# Nanobody changes at the helix and strand of a DUF4160 protein

The surface covered by the nanobody joins a helical stretch near the C-terminus of the target, a bacterial DUF4160 domain-containing protein, to a strand near its N-terminus. Nothing here was measured experimentally: structures and binding effects alike were predicted by computation.

Target sequence: MPTLRIDGYKFRFYSSDQLEPQHVHVLRDKNVAKIWLRPVSVQYNRGYRSEELNAILRLTRENQAVLLEAWYGYFSK

Starting nanobody: QVQLQESGGGLVQAGGSLRLSCTASGRLSSVIAMGWFRQAPGKEREFVATVGVSYGITDYADSVKGRFTISRDNAKNTVYLQMNSLKPEDTAVYYCAARVYNRRTGISRWKYWGQGTQVTVSS

The predicted pose of the binder on its target:
Amino acid sequence: MPTLRIDGYKFRFYSSDQLEPQHVHVLRDKNVAKIWLRPVSVQYNRGYRSEELNAILRLTRENQAVLLEAWYGYFSK
Amino acid sequence: QVQLQESGGGLVQAGGSLRLSCTASGRLSSVIAMGWFRQAPGKEREFVATVGVSYGITDYADSVKGRFTISRDNAKNTVYLQMNSLKPEDTAVYYCAARVYNRRTGISRWKYWGQGTQVTVSS
């Protein structure tokens, strides 16, 4: 499964994600957020404080095209 | 190593158009996207546009959506930025950049940068 490391965060896809709209899991330490990619928005947040979650959303928007390229590379065969 | 060479900058009146080009050479196997950034005097460098090398997925800064178009010629390893309806606010040095991905570590970043080309939009 592909993982992209950007600014100390792991942006990860799981094999079970295949049938859902494009999204990514953003992990750091014990925290995880599930972020939709079209458009970028939070599905859920486990552990991140609001300020850091907003930073994660900005980072995700800045890297949206690369994350979508990774999504299609992982799930398109 | 990857080398990036920009061209196409210049002086243009507001409402006009320019097309920037950037040719990549060297070891391109780790490059997953190419893009454009810009920096006006006294301001931080800001993202303008990107295009992915595998699927051609594009993204644009909100300030340029509908006016700028990025495209890539895979055979020439060249990206283009077509800039239409230019405004004085678009005045900046424009930098081509290449984004890499390391499959072993997972690290992805804008690693390689061109020297920049000046775009000046007069009112």

Numbering is sequential along each chain, without an antibody scheme. Initially, the binder's CDR2 loop gathered around target Glu69, while CDR3 reached target Asn63 and Val66 and paired its backbone with target Arg5. Each round changed the binder and compared the variant with the parent, the best design up to that point.

## Round 1: p.Tyr55Leu

With p.Tyr55Leu in CDR2, the design scored below the parent. Tyrosine had rested against target Glu69, Tyr72 and Gly73; leucine kept the backbone hydrogen bond to Glu69 but traded Gly73 for Leu68. The pose shifted, and despite new contacts elsewhere, binder Ile57 lost its hold on target Glu69 and Tyr72. That rearrangement may have been the real cost.

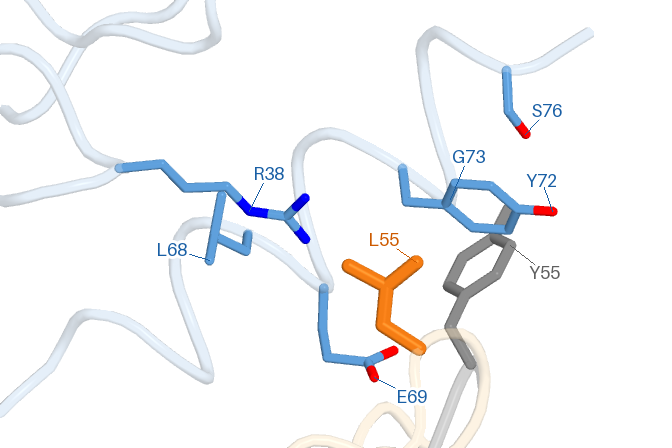
The p.Tyr55Leu change beside target Leu68, Glu69, Tyr72 and Gly73, with the old side chain gray, the new one orange and target residues blue. In every panel, a dashed line is a polar contact in that particular model; the text counts only contacts that most of the models share.

## Round 2: p.Arg99Asn

The CDR3 change p.Arg99Asn made the modelled interaction far stronger, and was carried forward. Like arginine, asparagine hydrogen-bonded to target Asn63 and touched Val66. Elsewhere, binder Glu44, Phe47 and Asp59 gained contacts with target Arg58, Glu62 and Gln64, respectively, while binder Tyr101 lost its bond to target Thr3. A short, neutral amide plausibly let the nanobody settle more closely against the helix.

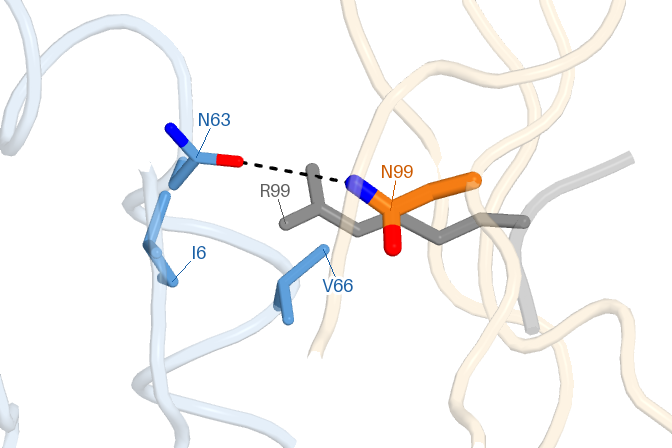
Binder p.Arg99Asn with target Ile6, Asn63 and Val66.

## Round 3: p.Val53Phe, p.Ser108Leu and p.Trp110Tyr

Together, p.Val53Phe, p.Ser108Leu and p.Trp110Tyr scored above the parent, and all were retained. Binder Phe53 gained a backbone hydrogen bond to target Glu69. In CDR3, Leu108 preserved serine's backbone pairing with target Arg5 and reached Ile6, Asn63 and Val66, a largely nonpolar patch suited to leucine. Binder Tyr110 exchanged tryptophan's bond to target Asn63 for packing against Glu62 and a bond to its backbone. The Glu44 salt bridge to target Arg58 disappeared. No single change could be credited.

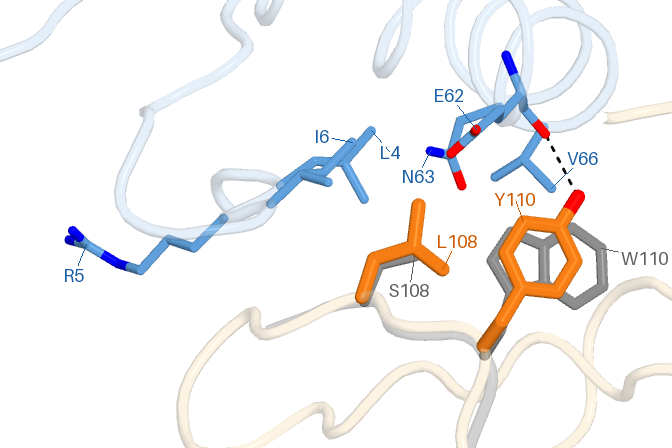
Binder p.Ser108Leu and p.Trp110Tyr among target Leu4, Arg5, Ile6, Glu62, Asn63 and Val66.

## Round 4: p.Ala33Ile, p.Ser54Arg and p.Ile57Trp

Combining p.Ala33Ile, p.Ser54Arg and p.Ile57Trp left the nanobody far less likely to bind, by the model, and it could not be placed reliably. In the parent, CDR1 Ala33 had grazed target Val66, Ser54 had bonded to target Glu69, and Ile57 had nestled against target Ala65, Leu68, Glu69 and Tyr72. Every replacement was larger, suggesting crowding.

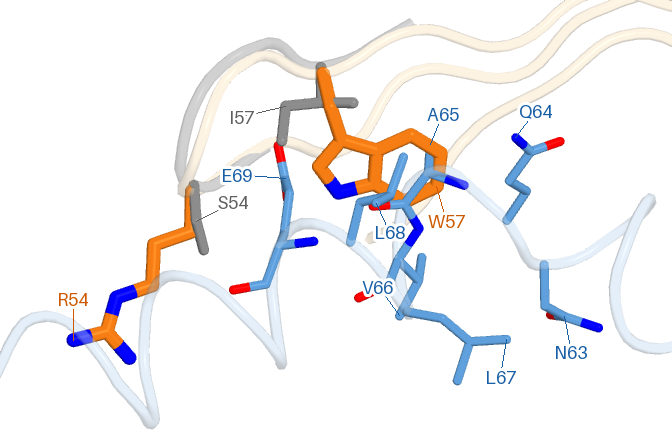
Binder p.Ile57Trp and p.Ser54Arg, superimposed on the parent's pose, near target Ala65, Leu68 and Glu69.

## Round 5: p.Ala33Trp and p.Asp59Leu

The pair p.Ala33Trp and p.Asp59Leu scored far below the parent, with no dependable binding orientation. Leucine could not supply the side-chain hydrogen bonding available to Asp59 at target Gln64, and tryptophan may have been too bulky beside target Val66. Both designs enlarging binder position 33 had now lost their pose, although neither isolated it.

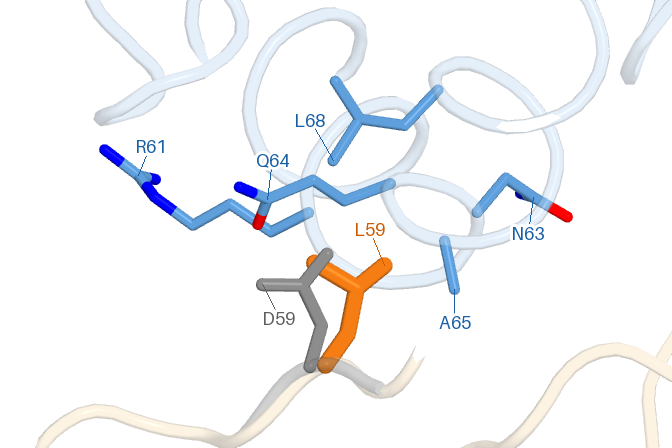
Binder p.Asp59Leu, overlaid on the parent's pose, near target Arg61, Gln64 and Ala65.

## Round 6: p.Gly52Ala

Predicted binding was essentially unchanged by p.Gly52Ala in CDR2, so the parent stayed. The added methyl group turned glancing contact into packing against target Ala65, Val66 and Glu69, but binder Phe53 lost its backbone bond to Glu69. Gain and loss may have cancelled.

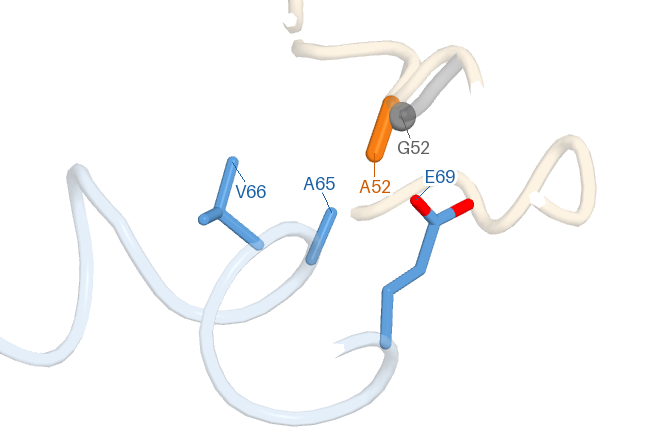
Binder p.Gly52Ala facing target Ala65, Val66 and Glu69.

## Round 7: p.Thr105Asp

A weaker modelled interaction followed p.Thr105Asp in CDR3. Threonine's backbone had hydrogen-bonded to target Arg5, whereas aspartate scarcely reached it. No salt bridge formed despite the opposite charges, suggesting that backbone geometry mattered more here than charge.

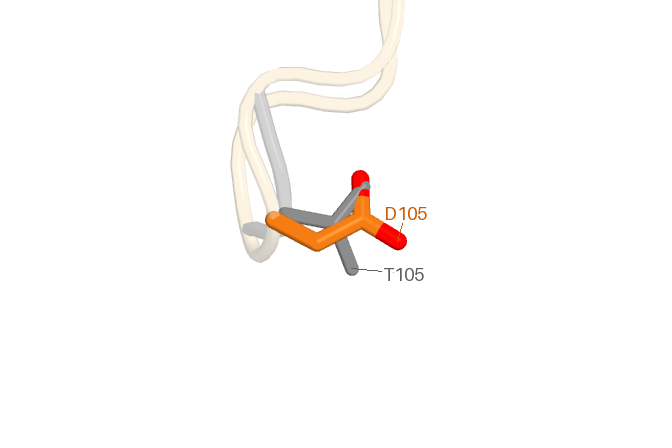
Binder p.Thr105Asp, with no target residue near enough to be drawn.

## Round 8: p.Ile57Leu and p.Asp59Leu

The design carrying p.Ile57Leu and p.Asp59Leu scored level with the parent and was not adopted. Binder Leu57 kept isoleucine's contacts except with target Ala65. Binder Leu59 picked up that residue and still touched target Gln64, without aspartate's hydrogen bond. This tolerance of Leu59 pointed to Trp33 as the likelier problem in round 5.

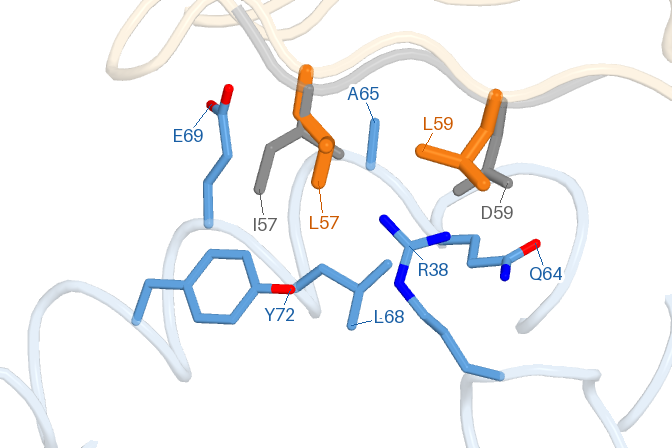
Binder p.Ile57Leu and p.Asp59Leu along target Gln64, Ala65, Leu68, Glu69 and Tyr72.

## Round 9: p.Gly56Ala and p.Asp59Tyr

After p.Gly56Ala and p.Asp59Tyr, the nanobody was more likely to bind, by the model, and became the new parent. Binder Ala56 maintained glycine's backbone bond to target Glu69. Binder Tyr59 gave up the hydrogen bond to target Gln64 but lay against both Gln64 and Arg61. Aromatic rings pack well on such long side chains, a possible source of the pair's advantage.

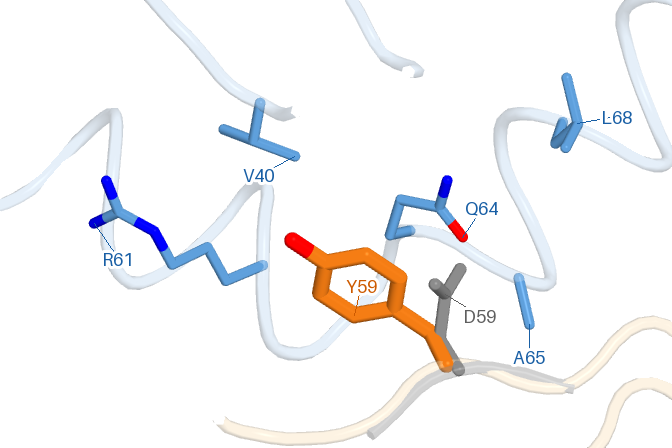
Binder p.Asp59Tyr near target Val40, Arg61 and Gln64.

## Round 10: p.Ser54Pro, p.Tyr59Trp and p.Tyr101Phe

Introducing p.Ser54Pro, p.Tyr59Trp and p.Tyr101Phe greatly weakened the modelled interaction. Proline has no backbone NH to donate, and binder position 54 lost its bond to target Glu69. Binder Trp59 hydrogen-bonded to target Gln64 but left Arg61. Binder Phe101 gained packing on target Leu4 as Leu108 lost it. The proline was a reasonable suspect, though never tested alone.

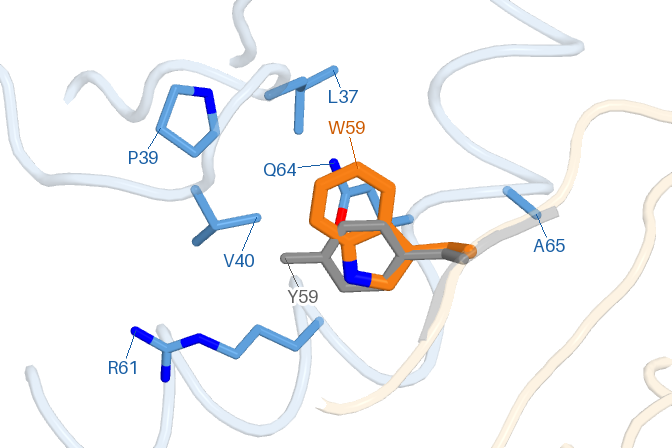
Binder p.Tyr59Trp near target Val40, Arg61, Gln64 and Ala65.

## Round 11: p.Tyr110Leu

On its own, p.Tyr110Leu scored far below the parent and yielded no trustworthy pose. Tyrosine had both covered target Glu62 and hydrogen-bonded to its backbone. Leucine offers neither a flat ring nor a polar tip, so this CDR3 position appeared to need more than hydrophobic bulk.

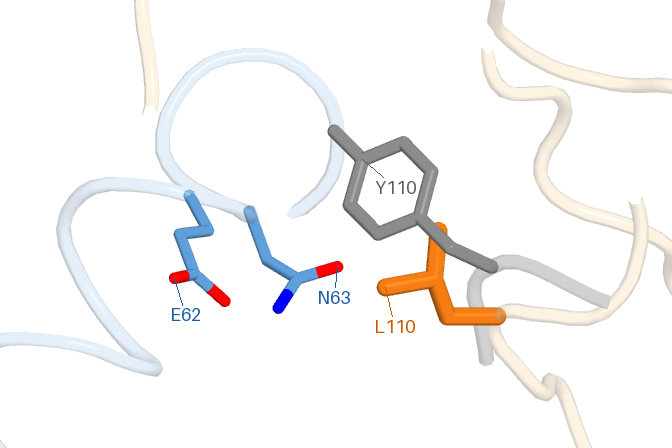
Binder p.Tyr110Leu, placed on the parent's pose, beside target Glu62 and Asn63.

## Round 12: p.Phe53Arg, p.Ile57Val and p.Tyr59Gln

The model judged binding less likely with p.Phe53Arg, p.Ile57Val and p.Tyr59Gln. Binder Arg53 lost the backbone bond to target Glu69 and formed no salt bridge. The shorter Val57 no longer reached target Tyr72, and Gln59 bonded to target Gln64 but missed Arg61. Any of these losses could have contributed.

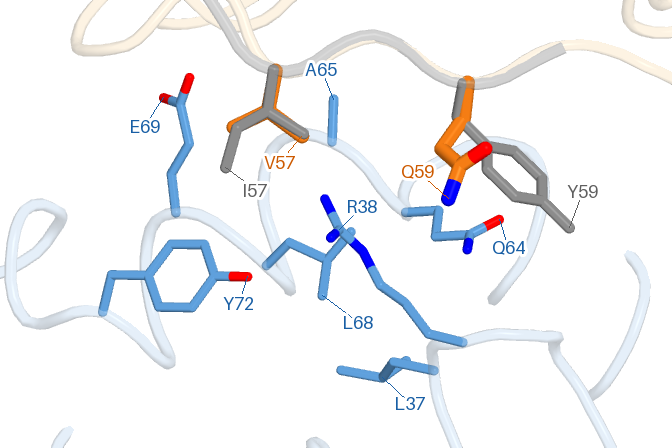
Binder p.Ile57Val and p.Tyr59Gln with target Gln64, Ala65, Leu68, Glu69 and Tyr72.

## Round 13: p.Tyr59Asp

The reversion p.Tyr59Asp scored below the parent. Aspartate still touched target Gln64 but fell short of Arg61. Because binder Ala56 remained, this comparison isolated a benefit of Tyr59, probably its broader packing.

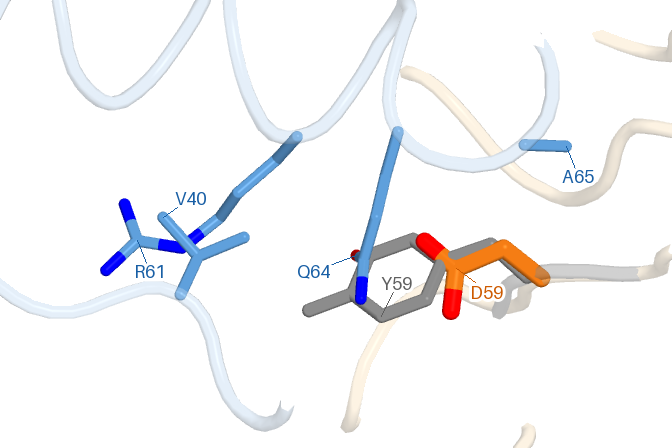
Binder p.Tyr59Asp near target Arg61, Gln64 and Ala65.

## Round 14: p.Thr50Phe and p.Ser54Lys

The modelled interaction became much weaker with p.Thr50Phe and p.Ser54Lys in CDR2. Binder Lys54 retained the backbone bond to target Glu69, without adding a salt bridge. Thr50 had skimmed target Glu62 and Ala65, and Phe50 skimmed only Ala65. These small differences did not explain so large a decline.

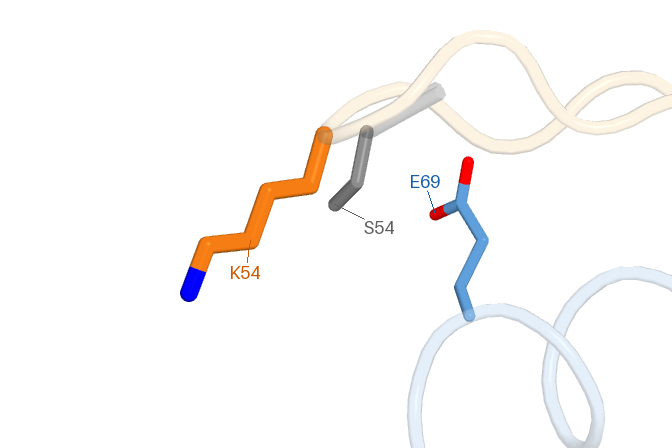
Binder p.Ser54Lys beside target Glu69.

## Round 15: p.Tyr55Leu and p.Thr58Ile

Pairing p.Tyr55Leu with p.Thr58Ile left predicted binding about where it was, and the parent was kept. Binder Leu55 held target Glu69 and Tyr72 but not Gly73, while position 58 lost its faint contact with target Gln64. Binder Phe53 and Thr105 also lost their backbone bonds, so neither bond seemed indispensable, and the lost bond may not fully explain round 7.

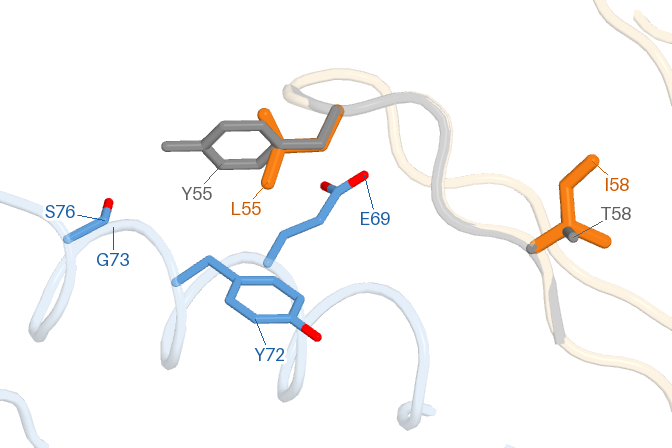
Binder p.Tyr55Leu and p.Thr58Ile, with target Glu69, Tyr72 and Gly73.

## Round 16: p.Thr50Ser

The conservative p.Thr50Ser scored on a par with the parent and was set aside. Serine, like threonine, only brushed target Glu62 and Ala65, so the missing methyl group apparently did little. A new hydrogen bond from binder Tyr59 to the backbone of target Val40 brought no evident benefit.

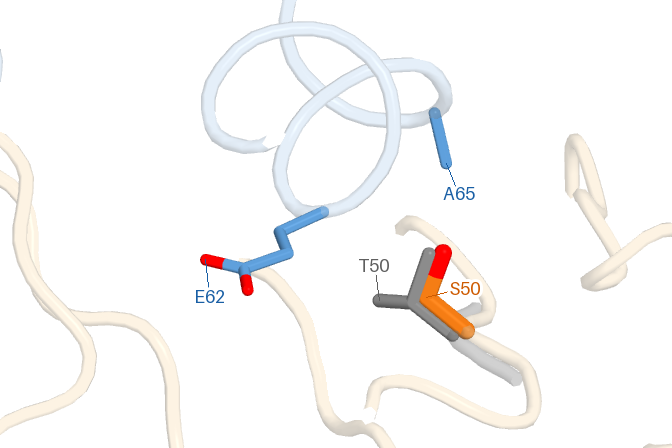
Binder p.Thr50Ser opposite target Glu62 and Ala65.

## Round 17: p.Asn99Tyr, p.Leu108Ile and p.Trp110 restored by p.Tyr110Trp

With p.Asn99Tyr, p.Leu108Ile and p.Tyr110Trp, the design fell far below the parent. Binder Tyr99 kept the bond to target Asn63 and packed against Asn63 and Val66, both of which position 108 abandoned. Binder Trp110 made no lasting contact, and framework Phe37 and Phe47 came away from target Glu62. Bulk at position 99 may have held the binder off the helix, as inferred for arginine, but the changes were not separated.

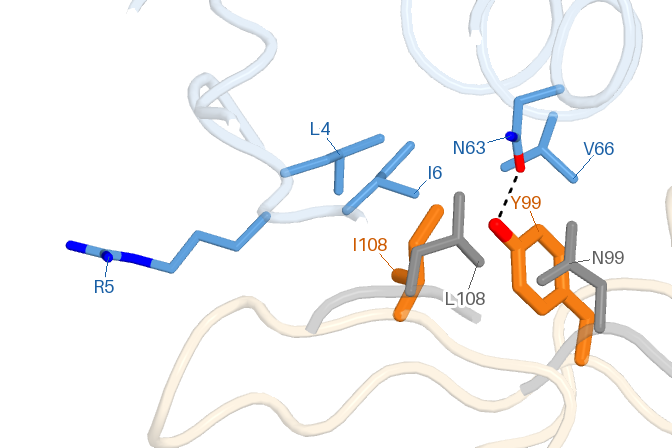
Binder p.Leu108Ile and p.Asn99Tyr around target Leu4, Arg5, Ile6, Asn63 and Val66.

## Round 18: p.Tyr55Leu and p.Ile107Gln

Little changed in the modelled interaction with p.Tyr55Leu and p.Ile107Gln, which were not retained. Binder position 107 remained marginal to target Arg5, and Leu55 again kept target Glu69 and Tyr72 without Gly73. Binder Phe53 lost its backbone bond, while Tyr59 gained one to target Val40. Leucine's cost in round 1 thus seemed to depend on the surrounding design.

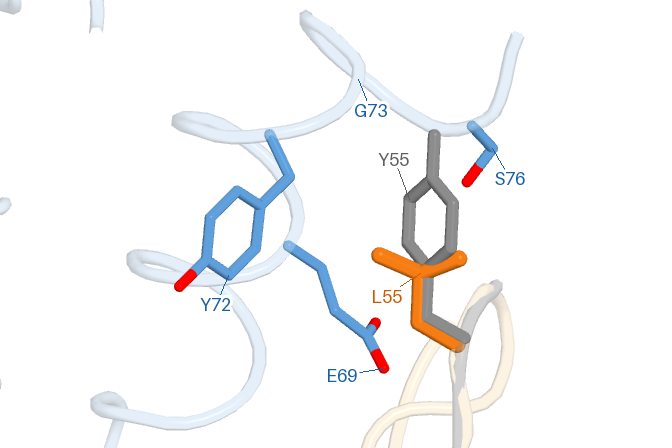
Binder p.Tyr55Leu next to target Glu69, Tyr72 and Gly73.

## Round 19: p.Gly52Arg

By the model, p.Gly52Arg made binding far less likely. Where glycine had made only slight contact, arginine formed a salt bridge with target Glu69 and reached Phe75. However, binder Phe53, Ser54 and Tyr55 all lost their backbone bonds to Glu69. A site that had accepted alanine apparently could not take arginine without disrupting the loop's grip.

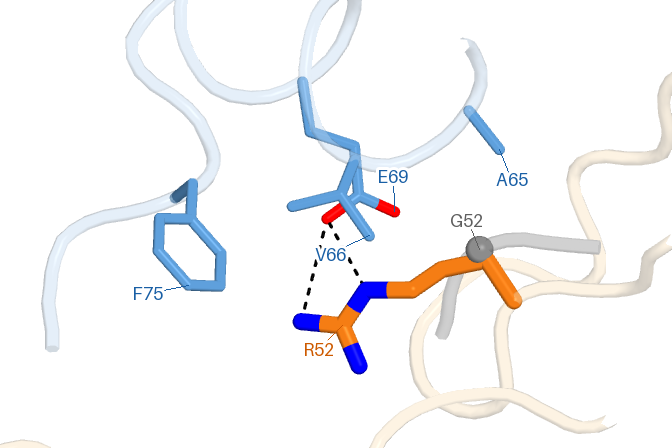
Binder p.Gly52Arg among target Ala65, Val66, Glu69 and Phe75.

## The resulting design

The best design was the parent established in round 9, carrying p.Val53Phe, p.Gly56Ala, p.Asp59Tyr, p.Arg99Asn, p.Ser108Leu and p.Trp110Tyr. It scored far above the starting nanobody, and its interface was predicted with confidence.

Final nanobody: QVQLQESGGGLVQAGGSLRLSCTASGRLSSVIAMGWFRQAPGKEREFVATVGFSYAITYYADSVKGRFTISRDNAKNTVYLQMNSLKPEDTAVYYCAANVYNRRTGILRYKYWGQGTQVTVSS

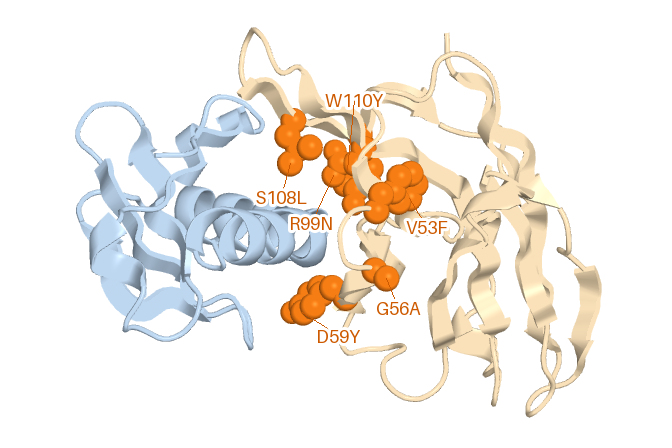
The whole final complex, with the target pale blue, the binder pale orange and side chains differing from the start as orange spheres.

## What the predictions favored

On the helix, the predictions favored cradling target Glu69 with the backbone of binder residues 53 to 57. Nonpolar packing accompanied this: Tyr55 and Ile57 covered target Tyr72 and its neighbours, with leucine tolerated at either position in some combinations. Tyrosine was preferred at binder position 59, spanning target Arg61 and Gln64.

In CDR3, they favored a compact, neutral asparagine at position 99 for target Asn63, and tyrosine at 110 against target Glu62, which framework Phe37 and Phe47 also covered. Binder residues 105, 106 and 108 held target Arg5 through their backbones. Leu108 bridged strand and helix at target Leu4, Ile6 and Val66, although its benefit was seen only in combination.

The predictions argued against a large residue at binder position 52, aspartate at 105 and leucine at 110. Bulk at 33 or 50 and replacement of Ser54 were also suspect, on evidence from combined changes. Opposite charges placed near target Glu69 or Arg5 brought no predicted gain; the favored binder relied on backbone hydrogen bonds and closely fitting, uncharged side chains.